User: A glutamate on an exposed strand marks this site on guanylate kinase from Pseudomonadota. How does a 90-residue minibinder meet it?

Target: MAAGQDVILEIDWQGAQQVRDQMPEAVSIFILPPSRDELERRLASRGTDEHAVIARRMRDAVSEMTHYHEYDYLVVNDDFTTALQELQSLVISRRLSRPVMSERHAPLLAALLSQAPAVE

Starting binder: MKYKWKPPEVVEKNIRKRAPEILGDDSDVRAKVYSENKEKGISYVLIIEREGKSKSLSILMIGPFALMLSPETKERFLEALAEILLEYYR

Folding the sequences together gives this model.
């Protein structure tokens, strides 16, 4: 019986394109800040607070965000707990897909269908 | 971009410690975390394997943490997401 394996990649848009090209079943999620002010605040965190560095980080972030339409899902990280719950909802939703649920509950489905009445 | 990574083995150790409690059983769970220094590419790879169970996702791509989360929040987020994935291996 084959082992189940899940892989989580933290990846930028260039890397995501490469993975998607080779593994079209990969699921992609883009995490957005709730505002530009909050983004700048987060980018000015523990590192050097020189204006030129922060400005470069902002330009890189905006450039990255122009690629949002390439991702399967978008999540706004305003509140950490809420964003995590939204990601959990995505995982739950994909686990409810017919292919996944059919495999997971194959014995149940076989039992439910084993004595189906004859069709007219 | 200035970004200080925590060692991958700290995250991996925390996930391994939590996995049996979440799964509630004997599972042969393997969790490995790699920190790859690829420019504009992959920063973390977390691999979770469990024998005898169907996987729900092959690959989950999340980006970009470094632009949207603080380093401390990123580590907690990755660990929490790994726990969510482990919970749904059942």
């Amino acid at each position: 019986m084959a082992a189940g394996q899940d892989v989580i990649l933290e990846i930028d848009w260039q890397g995501a394109q490469q993975v998607r090209d080779q593994m079209p079943e990969a699921v992609s999620i883009f995490i957005l800040p709730p505002s530009r002010d909050e983004l700048e605040r987060r980018l000015a965190s523990r590192g050097t607070d020189e204006h030129a560095v922060i400005a470069r980080r902002m330009r890189d972030a905006v450039s990255e965000m122009t690629h949002y339409h390439e991702y399967d899902y978008l999540v706004v990280n305003d509140d950490f707990t809420t964003a995590l719950q939204e990601l959990q909802s995505l995982v739950i939703s994909r686990r409810l897909s017919r292919p996944v649920m059919s495999e997971r509950h194959a014995p149940l489905l076989a039992a439910l269908l084993s004595q189906a009445p004859a069709v007219e | 971009m200035k970004y200080k990574w925590k060692p991958p083995e700290v995250v991996e150790k925390n996930i391994r410690k939590r996995a049996p409690e979440i799964l509630g059983d004997d599972s042969d769970v393997r969790a490995k975390v790699y920190s790859e220094n690829k420019e504009k590419g992959i920063s973390y790879v977390l691999i979770i394997e469990r024998e005898g169970k169907s996987k729900s996702l092959s690959i989950l791509m999340i980006g970009p943490f470094a632009l949207m989360l603080s380093p401390e929040t990123k580590e907690r987020f990755l660990e929490a997401l790994a726990e969510i994935l482990l919970e749904y291996y059942r």

Model: That glutamate is target E10. Binder strands 2 and 3 pair with its strand, strand 3 also pairs with target V27 to I31, and binder helix 2 lies along target F80 to R95. All structures and outcomes here come from evaluating modelled complexes, and none is measured.

User: Round 1 makes L60I, M61L and G63K in strand 3. All three pair with target strands, and M61 also touches target L9, I11, A16 and V19. What happens?

Model: The variant underperforms badly in silico, with no reliable pose. The paired strand may be disrupted, but no single substitution can be blamed.

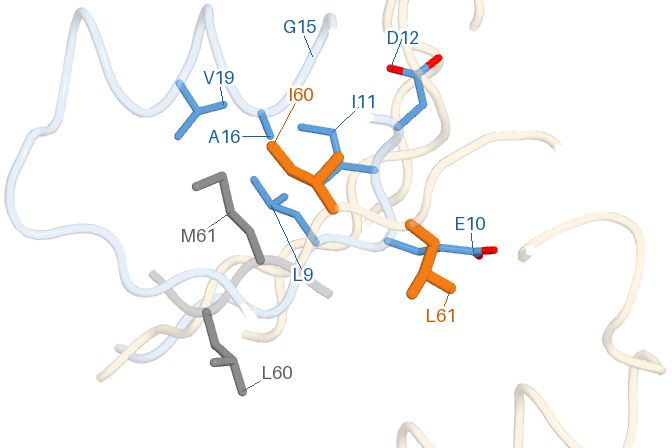
M61L and L60I are laid onto the earlier pose near target L9, I11 and V19, with old side chains gray, new ones orange and target residues blue. The close-ups each come from a single predicted structure, whose polar contacts are dashed; some don't hold up in repeat predictions, and the text doesn't count them.

User: Round 2 tries E72K, F77Y and E87H in helix 2. Only F77 makes substantial contact, with target I31, F80, L84 and L87.

Model: Predicted binding is essentially unchanged, so the starting design stays. Y77 hydrogen-bonds to target N77 but leaves I31 and L84, perhaps an even trade. K72 and H87 make no lasting contact.

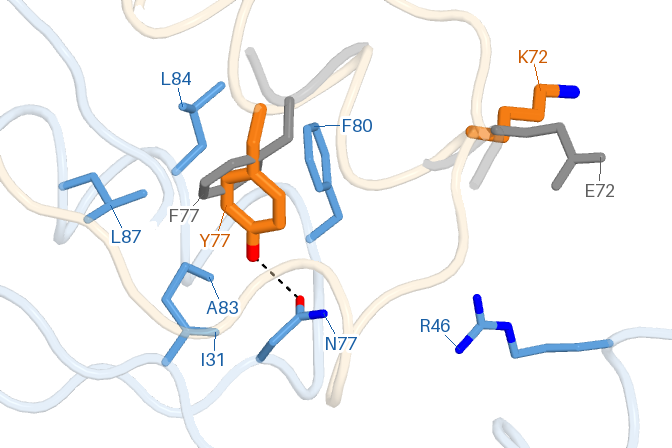
F77Y and E72K are shown with target N77, F80 and L87.

User: Round 3 is L57E. This loop leucine only grazes target Q5, D6, V27 and R94.

Model: It is expected to enhance affinity and is carried forward. E57 meets target A3 and hydrogen-bonds to the backbone of G4 and Q5. A polar residue probably suits this edge better than a poorly buried leucine.

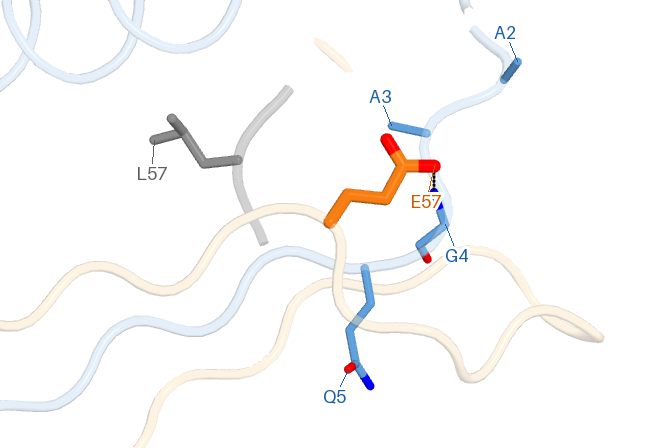
L57E appears by target A3, G4 and Q5, with the old binder laid onto the new pose.

User: What about I42K, I59Q and G63P in round 4? Loop residue I42 touches target L9 and I11, I59 touches M23 and A26, and G63 pairs with I29 and I31.

Model: This is a far poorer predicted binder, with no dependable placement. Proline cannot donate a backbone hydrogen bond, and two hydrophobic contacts turn polar. Any of these could contribute.

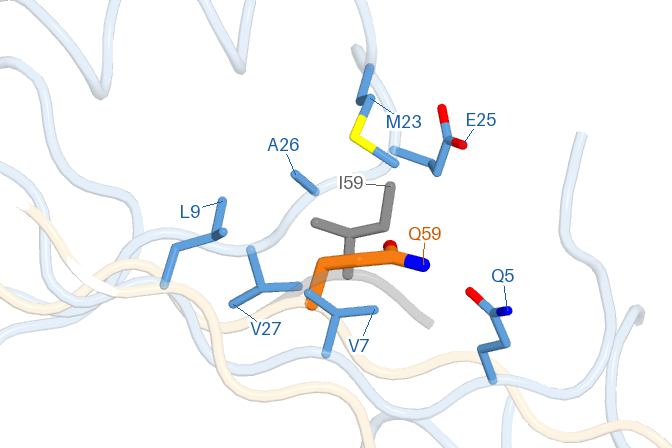
I59Q is shown with target L9, M23 and A26.

User: Round 5 combines I42V, E57D, I59F and L85R. The first three sites contact the target as just described, and helix residue L85 touches target D6 and I8.

Model: The set is computed to be strongly unfavorable, and the pose is uncertain. Crowding at 59 or a buried charge at 85 are plausible but unseparated causes.

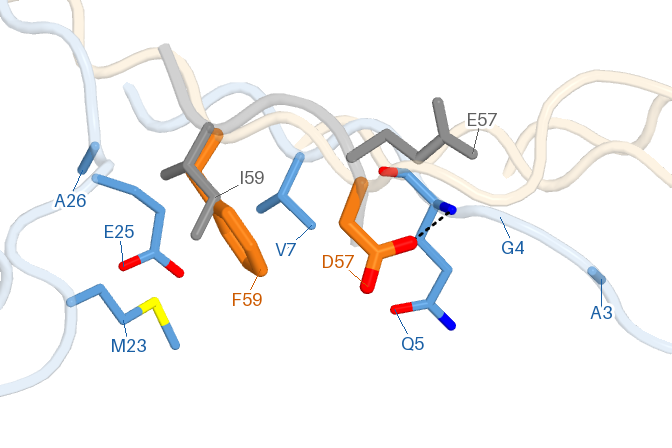
I59F and E57D are shown with target G4, Q5, M23 and A26.

User: Round 6 takes G63K alone, where glycine pairs with target I29 and I31.

Model: It is expected to hurt. K63 keeps that pairing and reaches target D12 and E64, but binder K55 and E57 lose their hydrogen bonds to the target's N-terminal stretch. Even with acids nearby, the long side chain may strain the fit.

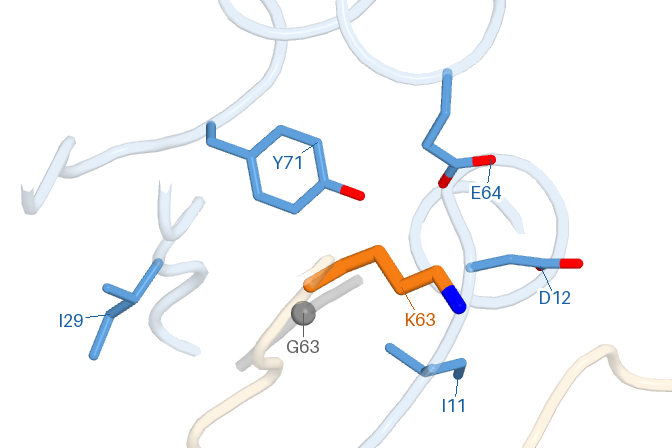
G63K is shown with target D12, I29 and E64.

User: Round 7 brings E39K, L46E, I47W and E57P. Loop residue E39 has no regular partner. In strand 2, L46 touches target I8 and I47 touches Q5 and V7, while E57 bonds to G4 and Q5.

Model: A large drop in affinity is predicted, with no credible pose. Charge against target I8, extra bulk and proline's missing backbone donor could each be responsible.

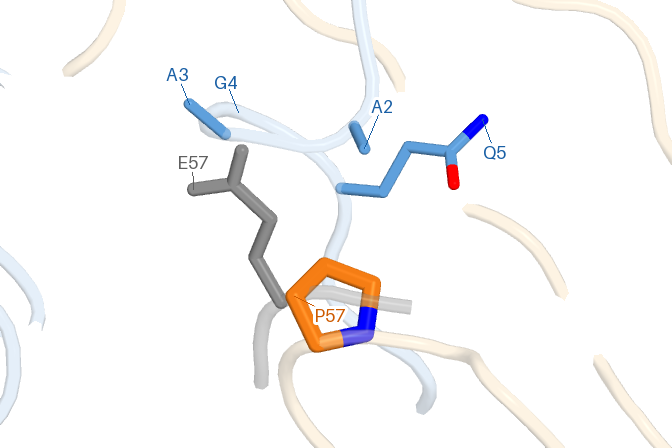
E57P is shown with target A3, G4 and Q5.

User: Round 8 tests M1D, L60Y and P64K. Binder M1 is now free of steady contact, L60 touches target V27 and I29, and loop residue P64 touches F30 and E64.

Model: It performs about equally in silico and is not kept. Y60 retains its strand pairing and reaches target V91 and R94, while K64 shifts to I11 and D12. Position 60 apparently has room for a ring.

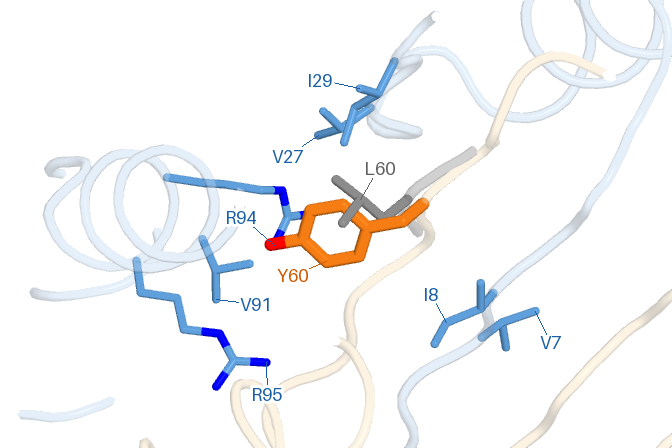
L60Y is shown with target V27, V91 and R94.

User: And round 9, with E39D, L60F, M61Q and L85M? E39 is unengaged, L60 touches target V27 and I29, M61 touches I11, A16, V19 and S28, and L85 touches D6 and I8.

Model: Together they are expected to reduce affinity. F60 sits much as tyrosine does, but Q61 loses target I11 and A16, and M85 loses I8. Thinner hydrophobic packing is a possible explanation.

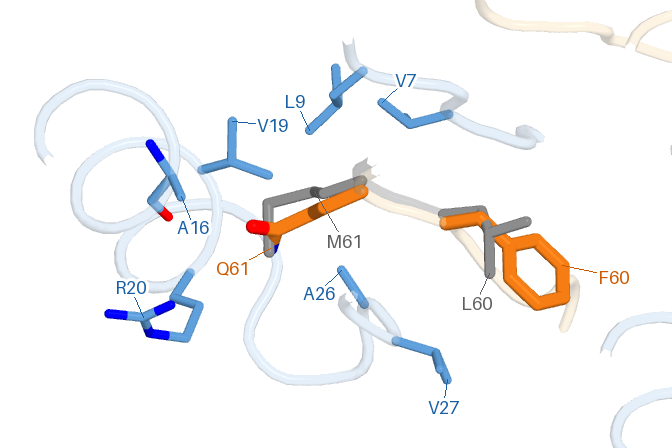
M61Q and L60F are shown with target A16, V19 and V27.

User: Round 10 puts M61Y alone into that pocket of target I11, A16 and V19.

Model: The substitution is computed to be highly unfavorable, leaving no trustworthy pose. The pocket probably accommodates flexible methionine more easily than a rigid, hydroxyl-bearing ring.

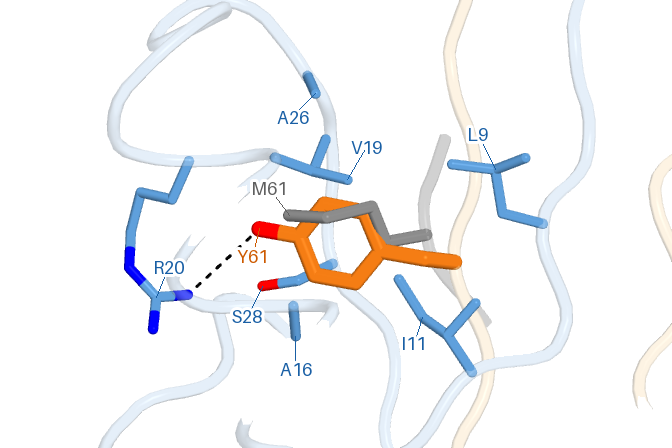
M61Y is shown with target L9, I11, A16 and V19.

User: Round 11 makes Y44T, L46I, F77L and Y88Q. Y44 pairs with target E10 and L46 with I8. F77 touches target F80, A83, L84 and L87, and helix residue Y88 touches R95.

Model: This outperforms the best design so far in silico, and all four are kept. T44 adds a hydrogen bond to target E10, I46 stays on I8, L77 on F80 and L87, and Q88 on R95. The new bond and the strand preference of threonine and isoleucine may help, though none is isolated.

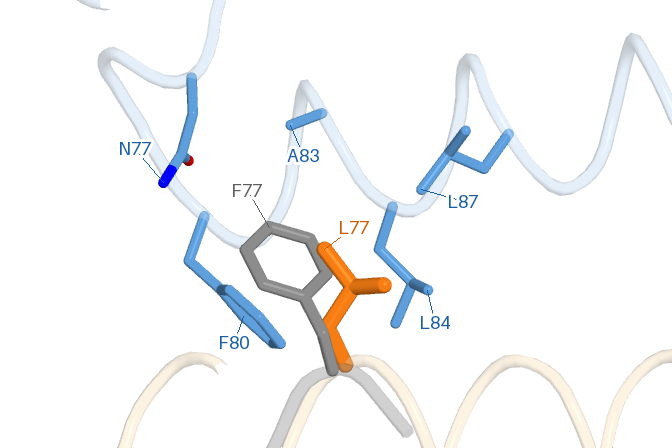
F77L is shown with target F80, L84 and L87.

User: Round 12 changes loops with K53R, S54K and F65L. K53 and S54 skim target G4, S54 also skims E103, and F65 touches E10 and I31.

Model: The result is a better predicted binder, and all three carry forward. R53 has no stable partner, K54 only brushes target G4, and L65 keeps the old contacts. The contacts do not explain the gain.

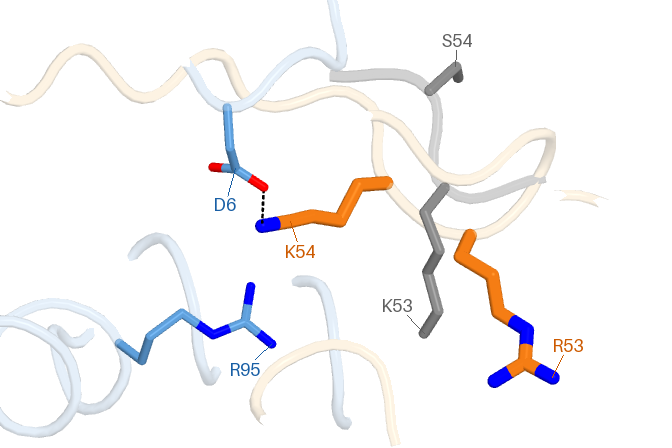
S54K and K53R are shown with target D6 and R95.

User: Round 13 tries T44Y, I59L and Q88Y. T44 bonds to target E10, I59 touches L9, M23 and A26, and Q88 touches V91 and R95.

Model: It underperforms in silico. Y44 keeps only the backbone bond and packing with target E10, L59 adds V7, and Y88 swaps V91 for R104. The lost hydrogen bond may matter, consistent with round 11.

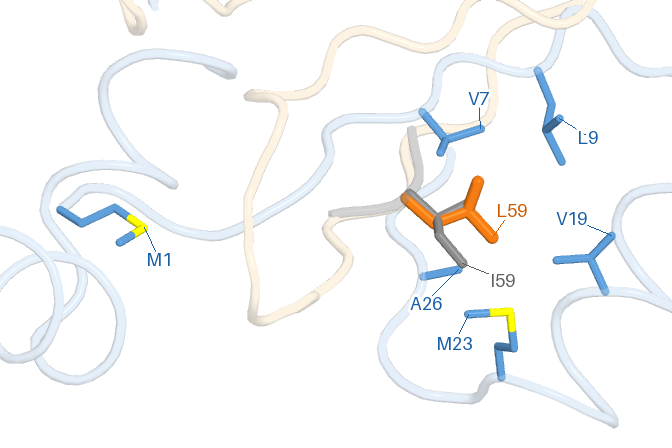
I59L is shown with target V7, L9, M23 and A26.

User: Round 14 is I62S in strand 3. The isoleucine pairs with target L9 and I11 and rests against I29, I31 and L87.

Model: It is expected to hurt severely, and no convincing pose emerges. Small, polar serine probably leaves a cavity among those hydrophobic residues.

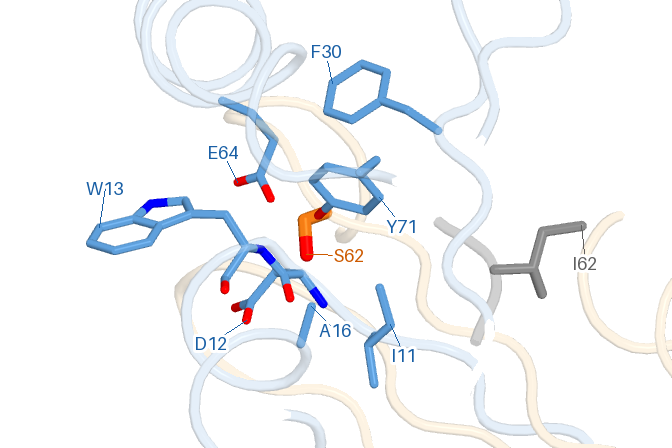
I62S is laid onto the earlier pose near target I11, F30 and E64.

User: Round 15 offers K54E, S56R and R76F. K54 brushes target G4, loop residue S56 brushes G4, Q5 and E103, and helix residue R76 touches F80.

Model: The predicted effect is about neutral, so none is kept. R56 forms a salt bridge with target E103 but nears R95, E54 approaches E103, and F76 stays on F80. Attraction and repulsion may cancel.

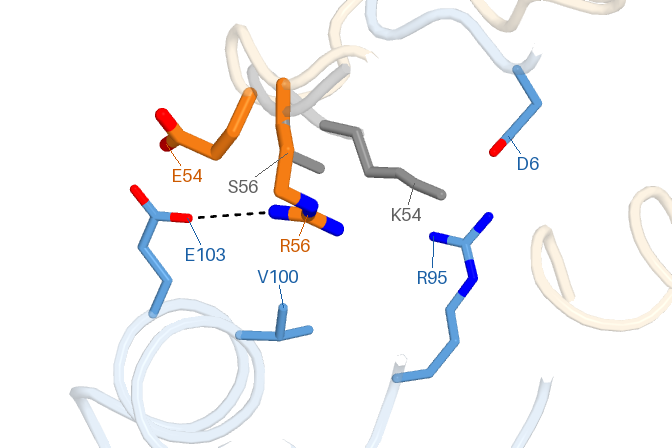
S56R and K54E are shown with target R95 and E103.

User: Round 16 makes S58F, M68T, I84A and Q88F. Strand residue S58 bonds to target D6, and loop residue M68 touches F30, P33, L39, A61 and M65. In the helix, I84 touches target Q88 and V91, and binder Q88 touches V91 and R95.

Model: The combination is computed to be unfavorable. T68 loses target L39, A61 and M65, F58 bonds to D6 only through its backbone, A84 keeps its partners, and F88 trades V91 for V100. The shorter reach at 68 is one candidate cause.

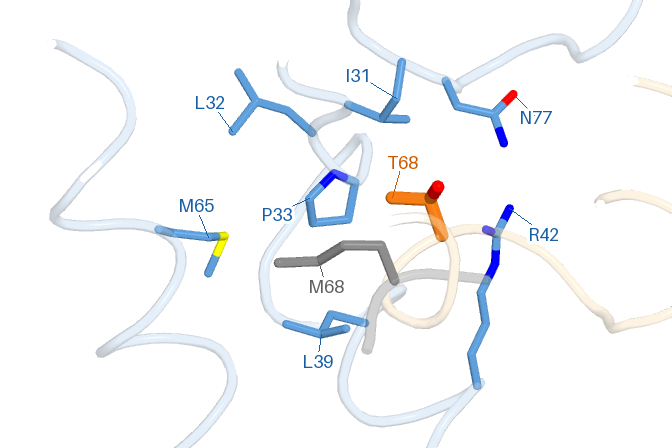
M68T is shown with target P33, L39 and M65.

User: Round 17 tests K54R, L60V and M61L. K54 brushes target G4, L60 touches V27, and M61 fills the pocket by L9, I11, A16 and V19.

Model: This is a poorer predicted binder. R54 only grazes target E103 and R104. Strand pairing survives, but V60 loses V27 and L61 loses I11 and V27, suggesting that shorter side chains underfill the site.

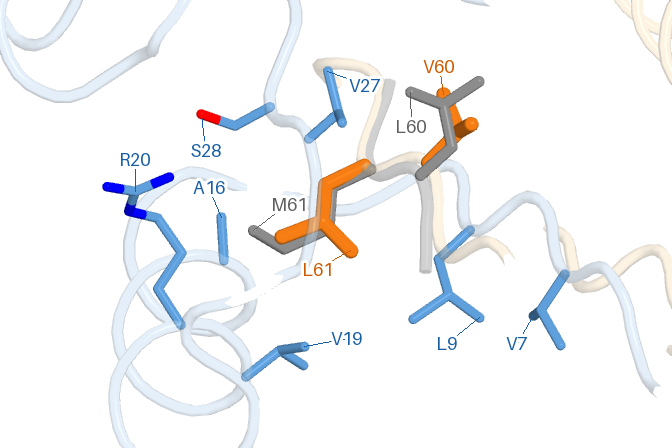
M61L and L60V are shown with target A16, V19 and V27.

User: Which design is best overall, and what does this target want?

Model: The round 12 design, carrying Y44T, L46I, K53R, S54K, L57E, F65L, F77L and Y88Q, far outperforms the start in silico and has a confidently modelled interface.

Final binder: MKYKWKPPEVVEKNIRKRAPEILGDDSDVRAKVYSENKEKGISTVIIIEREGRKKSESILMIGPLALMLSPETKERLLEALAEILLEQYR

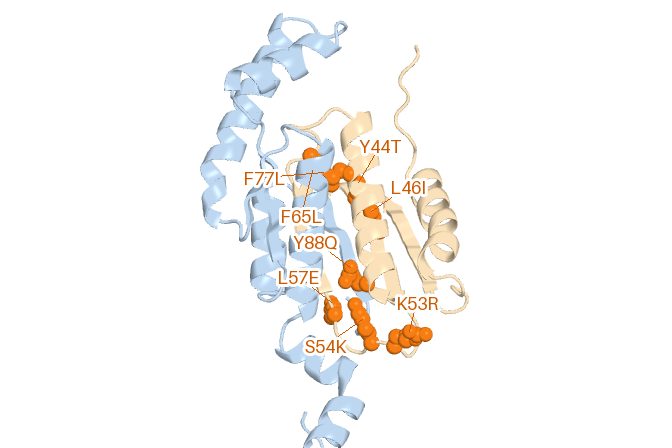
The whole final complex shows the target in pale blue and the binder in pale orange, with side chains that differ from the start as orange spheres.

Model: The predictions favor intact backbone pairing by binder residues 43 to 48 and 58 to 63. Single substitutions support flexible, hydrophobic methionine at 61, a substantial hydrophobe at 62, glycine at 63, and glutamate over leucine at 57.

Less directly, the models favor threonine at 44 and lysine at 74 to meet target E10, aliphatic residues at binder 46, 59 and 85, and a long hydrophobe at 68. Position 77 suits a nonpolar side chain against target F80 and L87, and 60 appears to accept a ring.

They argue against tyrosine at 61, serine at 62 and lysine at 63 and, from combined substitutions only, against prolines in paired segments or charges on hydrophobic contacts.